Designing a minibinder against Haematobacter aldolase

The target is aldolase from Haematobacter, possibly a single domain of it: MTMFADRERAFEAKFAHDAELKFRVEARRNKLIGLWAAEILGKTGPDAMAFAAEIVRADLLHGGDEDLVAHLVEQLSGGVAEGEIRIKLTEYAVQAGREVFDDLQ

The starting binder is: SMIEELEKYIKEFKKELERELELMREDIKELKKETKDEEEIKEAEEEYREFKEKQQKKLKRLKIILKIFKELEKEVENQ

This is the structural model for those sequences.
């Protein structure tokens, strides 16, 4: 029994402990989908890594999943349907979450 | 943007943490006026210190993440 248990619980509920993980997962997700898109564009090695880095960077600056999807639709120029990009975004969000969680262990 | 979201989160976290710590200190002051139980006071002070240290470590970590994101932003501007 602690004097501050309710206060501490309320504070921690307001500032969910996973906010740090959220930002890490989103950055990892964006790297993964950037590498996928780079592969479709025929990029390899350093060129693929540079493309993925630009995707992560653009999201840091401008943000929002809708802006990311629109950017990828433009970059892939008719080679991939928007619906497929959205499916990949969901798949890579799950993968990124698993990878970030594994890195913590 | 992710940088703007993280900045807003850190600002709110810090603001609310400072408020909670102030309220906890005031509660301990009132406890000291109302009781002779030295063990109860000692436990409250330890609880305050543990909460403060826990939350300050989280804040420090978030600021490191923000610094990393801002360094990536600067590399864009230099290209």
């Amino acid at each position: 029994m602690t004097m501050f248990a309710d206060r501490e619980r309320a504070f921690e509920a307001k500032f969910a402990h996973d906010a740090e993980l959220k930002f890490r997962v989103e950055a990892r997700r964006n790297k993964l989908i950037g590498l996928w898109a780079a592969e479709i564009l025929g990029k390899t090695g350093p060129d693929a890594m540079a493309f993925a880095a630009e995707i992560v960077r653009a999201d840091l600056l401008h943000g929002g999943d809708e802006d990311l999807v629109a950017h990828l639709v433009e970059q892939l120029s008719g080679g991939v349907a928007e619906g497929e990009i959205r499916i990949k975004l969901t798949e890579y969000a799950v993968q990124a979450g698993r990878e970030v969680f594994d890195d913590l262990q | 943007s992710m940088i703007e979201e993280l900045e807003k989160y850190i600002k709110e976290f810090k603001k609310e943490l400072e408020r909670e710590l102030e309220l906890m200190r005031e509660d301990i002051k009132e406890l000291k006026k109302e009781t002779k139980d030295e063990e109860e006071i000692k436990e409250a002070e330890e609880e305050y210190r543990e909460f403060k240290e826990k939350q300050q470590k989280k804040l420090k970590r978030l600021k490191i993440i923000l610094k990393i994101f801002k360094e990536l932003e600067k590399e864009v501007e230099n290209q």

All structures and effects described here come from a computer model and remain untested by experiment.

Problem. Is p.Glu16Ile + p.Ile28Val predicted to help or harm binding, compared with the template, meaning the best binder so far?

Solution. Neither, really, so the starting binder remains the template. Its placement on the target is uncertain, whereas the variant settles with first-helix Ile16 against the target's Phe11, Lys14 and Phe15, and Val28 against target Phe4. These greasy contacts bring no clear gain.

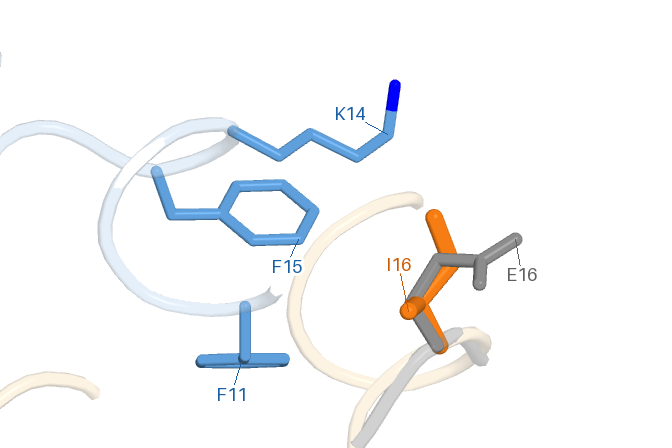
The p.Glu16Ile site beside target Phe11, Lys14 and Phe15, with the old side chain gray, the new one orange and target residues blue. Here and below, any dashes link polar atoms that lie close in one sampled model; some don't hold up in repeat predictions, and the text doesn't count them.

Problem. Predict the consequence of p.Ser1Asp + p.Glu16Gln + p.Gln55Val + p.Arg61Ile for target engagement.

Solution. Probably weaker engagement, and the template stands. The substitutions reach the binder's N-terminus and both helices, but neither design docks reliably, so no contact explains the drop.

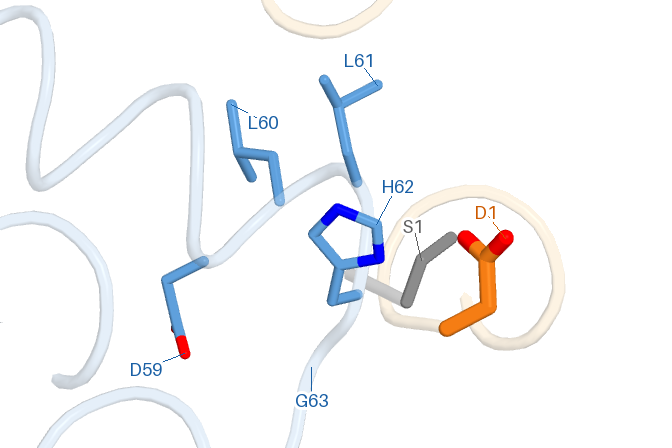
The p.Ser1Asp site with target residues Asp59 through Gly63.

Problem. Is the p.Tyr9Leu + p.Glu12Leu + p.Leu23Tyr + p.Gln55Tyr variant expected to keep, gain or lose binding?

Solution. Likely to keep about the same level. Rearranging leucines and aromatic rings, mostly along the first helix, leaves the placement unresolved and the template unchanged.

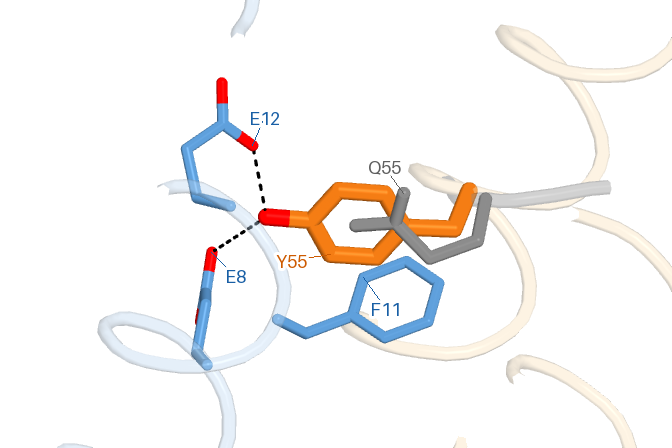
The p.Gln55Tyr site with target Glu8, Phe11 and Glu12.

Problem. Is the p.Glu20Arg + p.Phe51Tyr + p.Arg61His + p.Leu72Glu variant predicted to bind the target worse?

Solution. Yes, worse, and it is dropped. It reverses a charge on the first helix and replaces a second-helix leucine with an acid, but without a dependable pose the cause stays open.

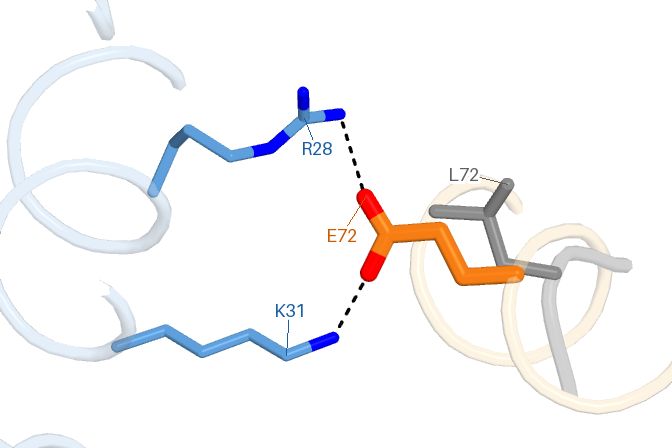
The p.Leu72Glu site with target Arg28 and Lys31, the old binder overlaid on the new pose.

Problem. Does p.Glu5Met + p.Tyr9Gly + p.Glu73Leu help or harm modelled binding?

Solution. It makes little difference, and the template stays. An acid on each helix turns hydrophobic and an aromatic ring disappears, yet no definite interface emerges.

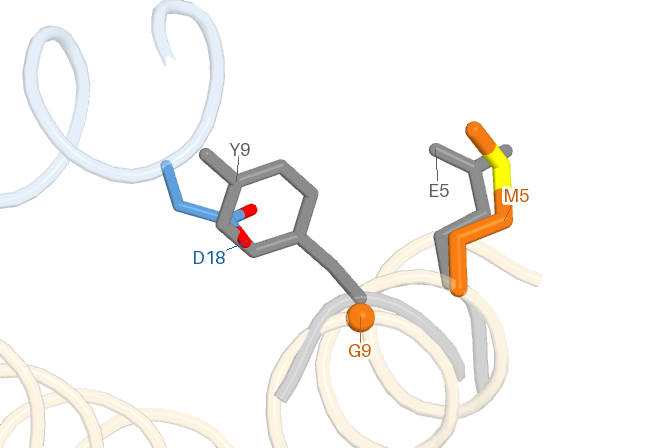
The p.Tyr9Gly and p.Glu5Met sites with target Asp18, the old binder overlaid on the new pose.

Problem. Predict how p.Phe13Met + p.Glu20Lys + p.Glu47Tyr + p.Val76Met affects target engagement.

Solution. Engagement probably weakens, so none of these is kept. Both variants with a positive charge at binder position 20 fare worse, although the accompanying substitutions and uncertain poses make that only a hint.

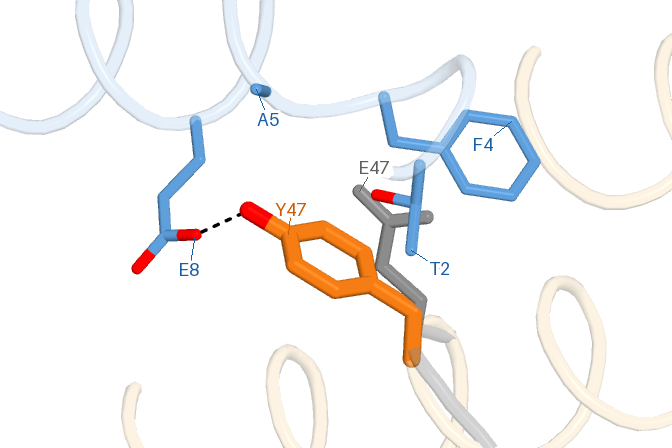
The p.Glu47Tyr site with target Thr2, Phe4, Ala5 and Glu8, the old binder overlaid on the new pose.

Problem. Should the p.Phe13Tyr + p.Glu16Asp variant be expected to keep, gain or lose binding?

Solution. It is likely to keep it, roughly unchanged, and does not replace the template. A definite pose does appear: both new first-helix residues lie against the target's Phe11 and Phe15, and Asp16 forms a salt bridge with target Lys14.

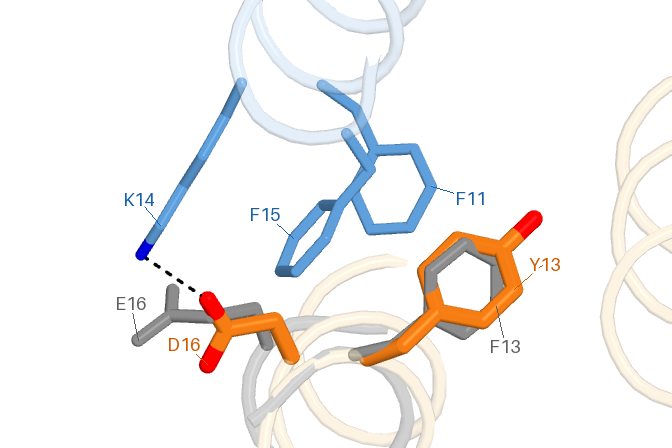
The p.Glu16Asp and p.Phe13Tyr sites with target Phe11, Lys14 and Phe15.

Problem. Does the model have the p.Glu5Arg + p.Glu16His + p.Tyr48Glu + p.Phe51Ser variant binding worse?

Solution. Yes, predicted binding is worse, and the template holds. The first helix loses two acids and the second loses two aromatic rings, but the docking is too uncertain to show which matters.

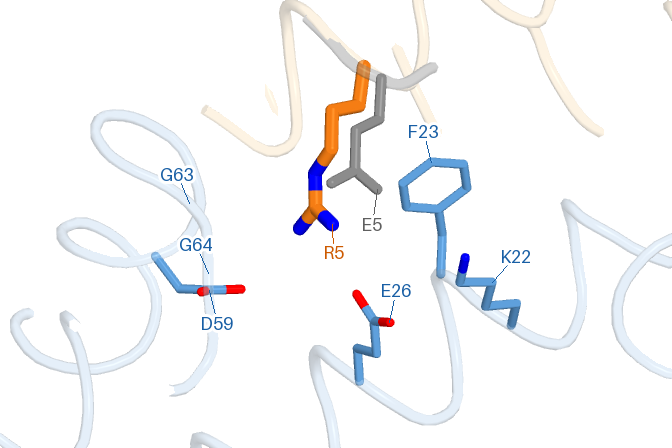
The p.Glu5Arg site with target residues including Lys22, Phe23, Glu26 and Asp59.

Problem. Say whether p.Glu16Tyr + p.Leu23Ile + p.Tyr48Phe is expected to help or harm binding.

Solution. Neither, and the template is retained. The variant finds a position, with Tyr16 against the target's Phe11, Lys14 and Phe15, Ile23 against target Arg7, and second-helix Phe48 just grazing target Phe4. Isoleucine, aspartate and tyrosine at binder position 16 all reach the same patch without a clear gain, suggesting that it is not enough alone.

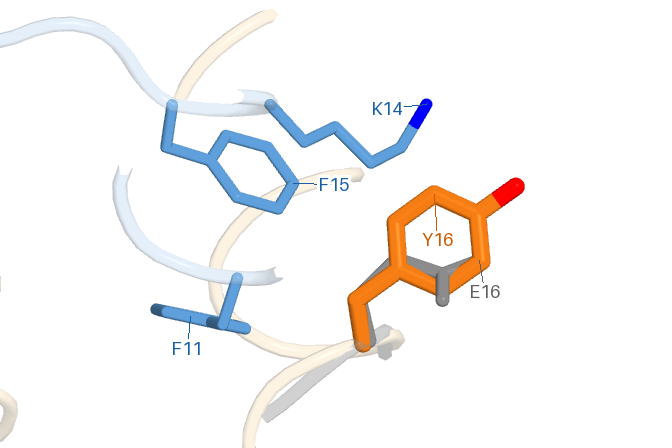
The p.Glu16Tyr site with target Phe11, Lys14 and Phe15.

Problem. Predict what p.Met2Leu + p.Asp27Glu + p.Ile65Leu + p.Val76Leu does to target engagement.

Solution. Probably much stronger engagement, and this variant becomes the template. A well-defined interface replaces the uncertain placement. At the start of the first helix, Leu2 nestles among the target's Phe23, Glu26, Ala27 and Leu60, with a backbone hydrogen bond to target Asp59. Farther along, Glu27 rests on target Phe4 and pairs with target Arg7.

On the second helix, Leu65 meets the target's Glu20, Phe23 and Arg24, while Leu76 covers its Ala53, Val56 and Arg57. The chemical changes are modest, so shape and reach may be what matter, with the leucines fitting nonpolar side chains and the carbon stems of charged ones. No single substitution can be credited.

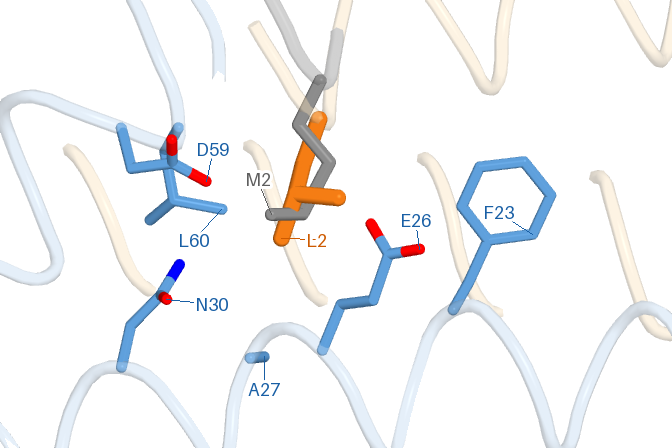
The p.Met2Leu site with target Phe23, Glu26, Ala27, Asn30, Asp59 and Leu60.

Problem. Is the p.Leu6Met + p.Glu12Leu + p.Leu76Glu variant likely to keep, gain or lose binding?

Solution. Likely to lose a great deal, so the template stays. Met6 still touches target Phe23, and Leu12 keeps target Phe15 but gives up the salt bridge to Lys14. Glu76 only brushes the target's Ala53, Glu54 and Arg57, where leucine sat snugly.

Nearby, binder Leu65, Leu72 and Glu73 lose their links to target Phe23, Leu60 and Arg57, respectively. An acid on a largely nonpolar patch plausibly loosens the second helix, though the other substitutions may contribute.

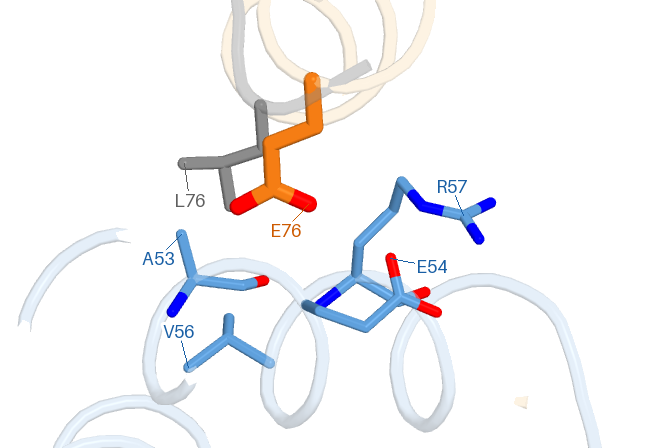
The p.Leu76Glu site with target Ala53, Glu54, Val56 and Arg57.

Problem. Is the p.Leu6Met + p.Leu17Ser variant expected to bind worse?

Solution. Yes, far worse, and it is discarded. In the template, first-helix Leu6 and Leu17 lie against target Phe23 and Phe11, respectively, but the variant has no reliable placement. Small, polar serine is a poor replacement for leucine against a ring. However, Met6 appears in both this large loss and the previous one, so it is also suspect.

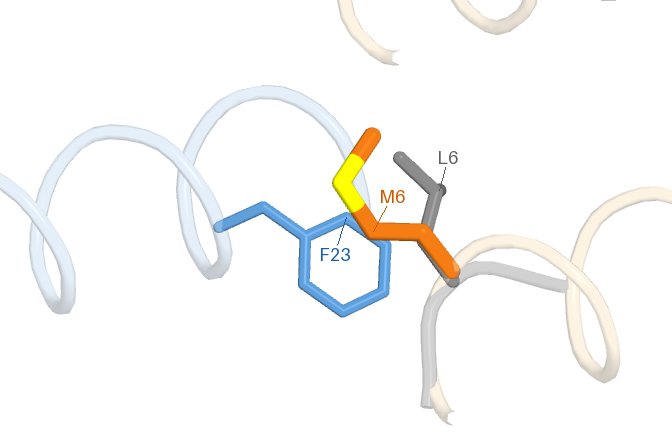
The p.Leu6Met site with target Phe23.

Problem. In the model, does p.Glu16Asp + p.Glu73Ala help or harm binding?

Solution. It helps predicted binding, and both substitutions enter the template. Asp16 preserves glutamate's salt bridge to target Lys14 and contact with Phe15. On the second helix, Ala73 gives up a salt bridge to target Arg57, keeps touching Leu61 and now reaches Leu60.

Elsewhere, binder Lys58 gains a salt bridge to target Glu12, and binder Ser1 loses a hydrogen bond to the backbone of target Leu61. A small nonpolar residue may suit the target's leucine pair, but its effect cannot be separated from that of Asp16.

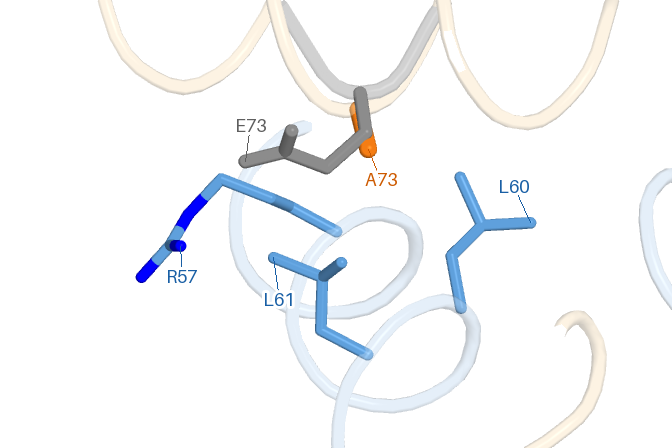
The p.Glu73Ala site with target Arg57, Leu60 and Leu61.

Problem. Predict the effect of p.Glu5Lys + p.Glu20Asp + p.Lys58Arg on target engagement.

Solution. Probably stronger engagement, and all three are carried forward. Binder Glu5 sat close to the like-charged target Glu26, and Lys5 turns that into a salt bridge. Asp20 keeps its pairing with target Arg7 but leaves Phe11, which binder Asp16 now touches.

Second-helix Arg58 stays against target His17, trading the salt bridge with Glu12 for hydrogen bonds to the backbone of Phe15 and Ala16. Relieved repulsion and arginine's broad hydrogen-bonding tip are both plausible contributors.

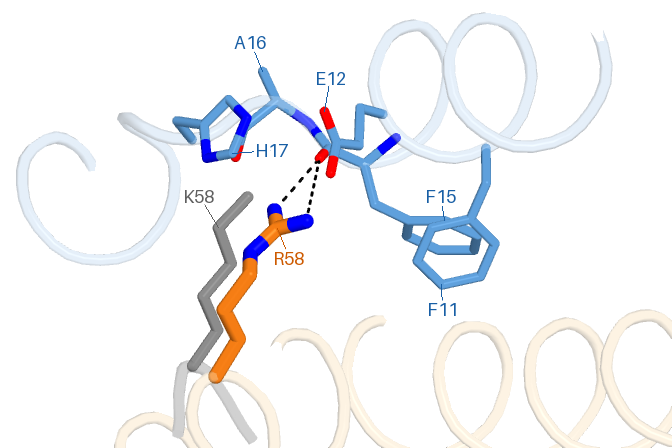
The p.Lys58Arg site with target Phe11, Glu12, Phe15, Ala16 and His17.

Problem. Is the p.Glu27Asp + p.Leu76Asp variant predicted to keep, gain or lose binding?

Solution. Likely to lose binding, leaving the template in place. Asp27 retains the contacts with target Phe4 and Arg7. Asp76 still touches target Arg57, but abandons Ala53 and Val56 and brings its negative charge near Glu54. Binder Leu72 also slips off target Leu60. Position 76 is the likelier cause, since both acids tried there accompany poorer packing.

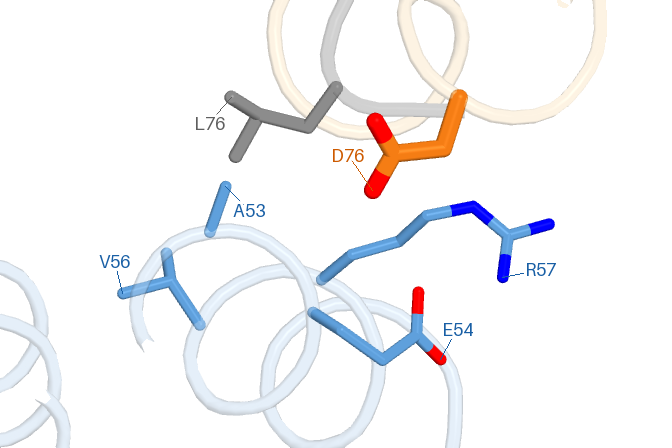
The p.Leu76Asp site with target Ala53, Glu54, Val56 and Arg57.

Problem. Will the p.Leu2Ile + p.Phe13Lys + p.Glu27Asp + p.Leu72Ile variant bind worse in the model?

Solution. Yes, predicted binding is much worse, and it is set aside. Ile2 keeps most of leucine's neighbors but misses target Phe23. Lys13 stays on target Phe15 and hydrogen-bonds to the backbone of Lys14, but loses Phe11. Asp27 and Ile72 keep their partners.

Binder Glu12 also leaves target Phe15, and binder Asp16 parts from target Phe11 and Lys14. New contacts from binder Lys5, Tyr9 and Arg58 do not compensate. Disrupted packing around the target's phenylalanines is a reasonable explanation, though no substitution is isolated.

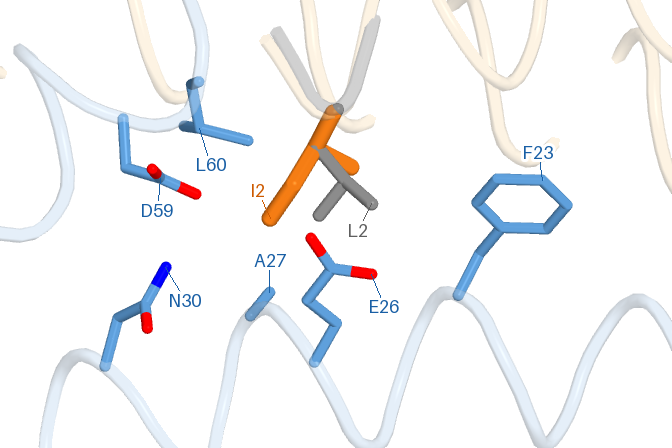
The p.Leu2Ile site with target Phe23, Glu26, Ala27, Asn30, Asp59 and Leu60.

Problem. Is p.Leu62Met + p.Phe69Ile expected to help or harm binding?

Solution. It is expected to do considerable harm, so the template is kept. On the second helix, position 62 shifts from target Glu20 to Ala19. Binder Phe69 spans the target's Phe23, Ala27 and Leu60, whereas Ile69 reaches only Leu60, suggesting that it underfills this site. Binder Lys5 picks up target Phe23, but binder Arg58 loses its hydrogen bond to the backbone of target Ala16.

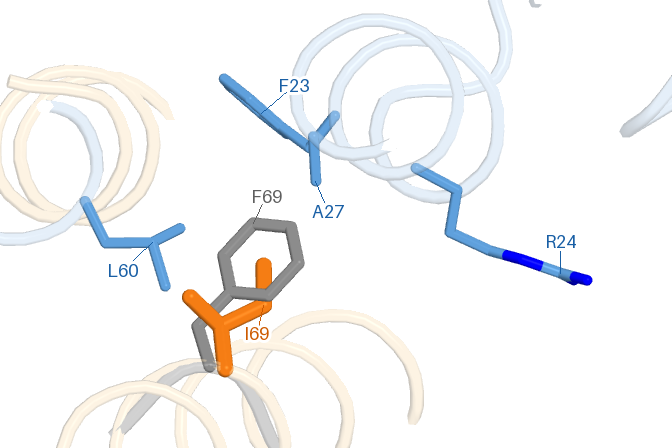
The p.Phe69Ile site with target Phe23, Arg24, Ala27 and Leu60.

Problem. Predict the consequence of p.Lys5Arg + p.Leu6Lys + p.Leu31Met + p.Phe69Trp for target engagement.

Solution. Probably much weaker engagement, and the template stands. In the template, Lys5 pairs with target Glu26, Leu31 touches target Met3, and Leu6 and Phe69 both meet target Phe23. The variant no longer docks convincingly. A charge at position 6 and a bulkier ring at 69 could each spoil the fit around target Phe23, but the contacts cannot confirm it.

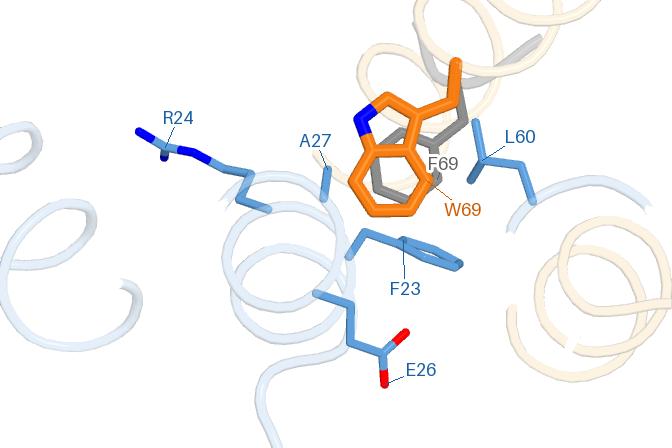
The p.Phe69Trp site with target Phe23, Arg24, Glu26, Ala27 and Leu60.

The best design overall carries p.Met2Leu + p.Glu5Lys + p.Glu16Asp + p.Glu20Asp + p.Asp27Glu + p.Lys58Arg + p.Ile65Leu + p.Glu73Ala + p.Val76Leu. It has a confidently modelled interface and far better predicted binding than the starting binder. Its sequence is: SLIEKLEKYIKEFKKDLERDLELMREEIKELKKETKDEEEIKEAEEEYREFKEKQQKRLKRLKILLKIFKELAKELENQ

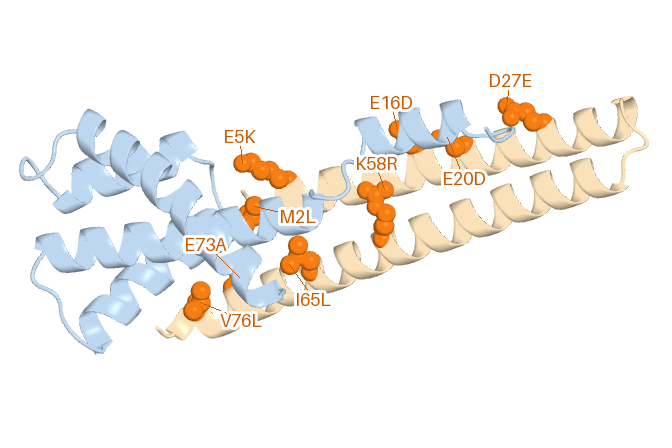
The whole final complex, with the target pale blue, the binder pale orange and side chains that differ from the start shown as orange spheres.

For this target, the predictions favor a long nonpolar surface spread over both binder helices. Binder Leu2, Leu6, Leu65 and Phe69 gather around target Phe23, with Leu2 and Phe69 also reaching Ala27 and Leu60. Binder Phe13 and Leu17 cover target Phe11, and Phe13 extends to Phe15. Toward the binder's C-terminus, Leu72 and the small Ala73 meet target Leu60, while Leu76 covers target Ala53, Val56 and Arg57.

Around this packing, the predictions favor complementary polar groups: lysine at binder position 5 for target Glu26, aspartate at 16 for target Lys14, aspartate at 20 and glutamate at 27 for target Arg7, and arginine at 58 for the backbone of target Phe15 and Ala16.

They disfavor acids at binder position 76, charged or small polar residues at 6, 13 and 17, and replacements for Phe69. Even conservative swaps of Leu2 or Leu6 appear in variants with large predicted losses. Because every variant combines substitutions, these preferences are inferences from groups of changes.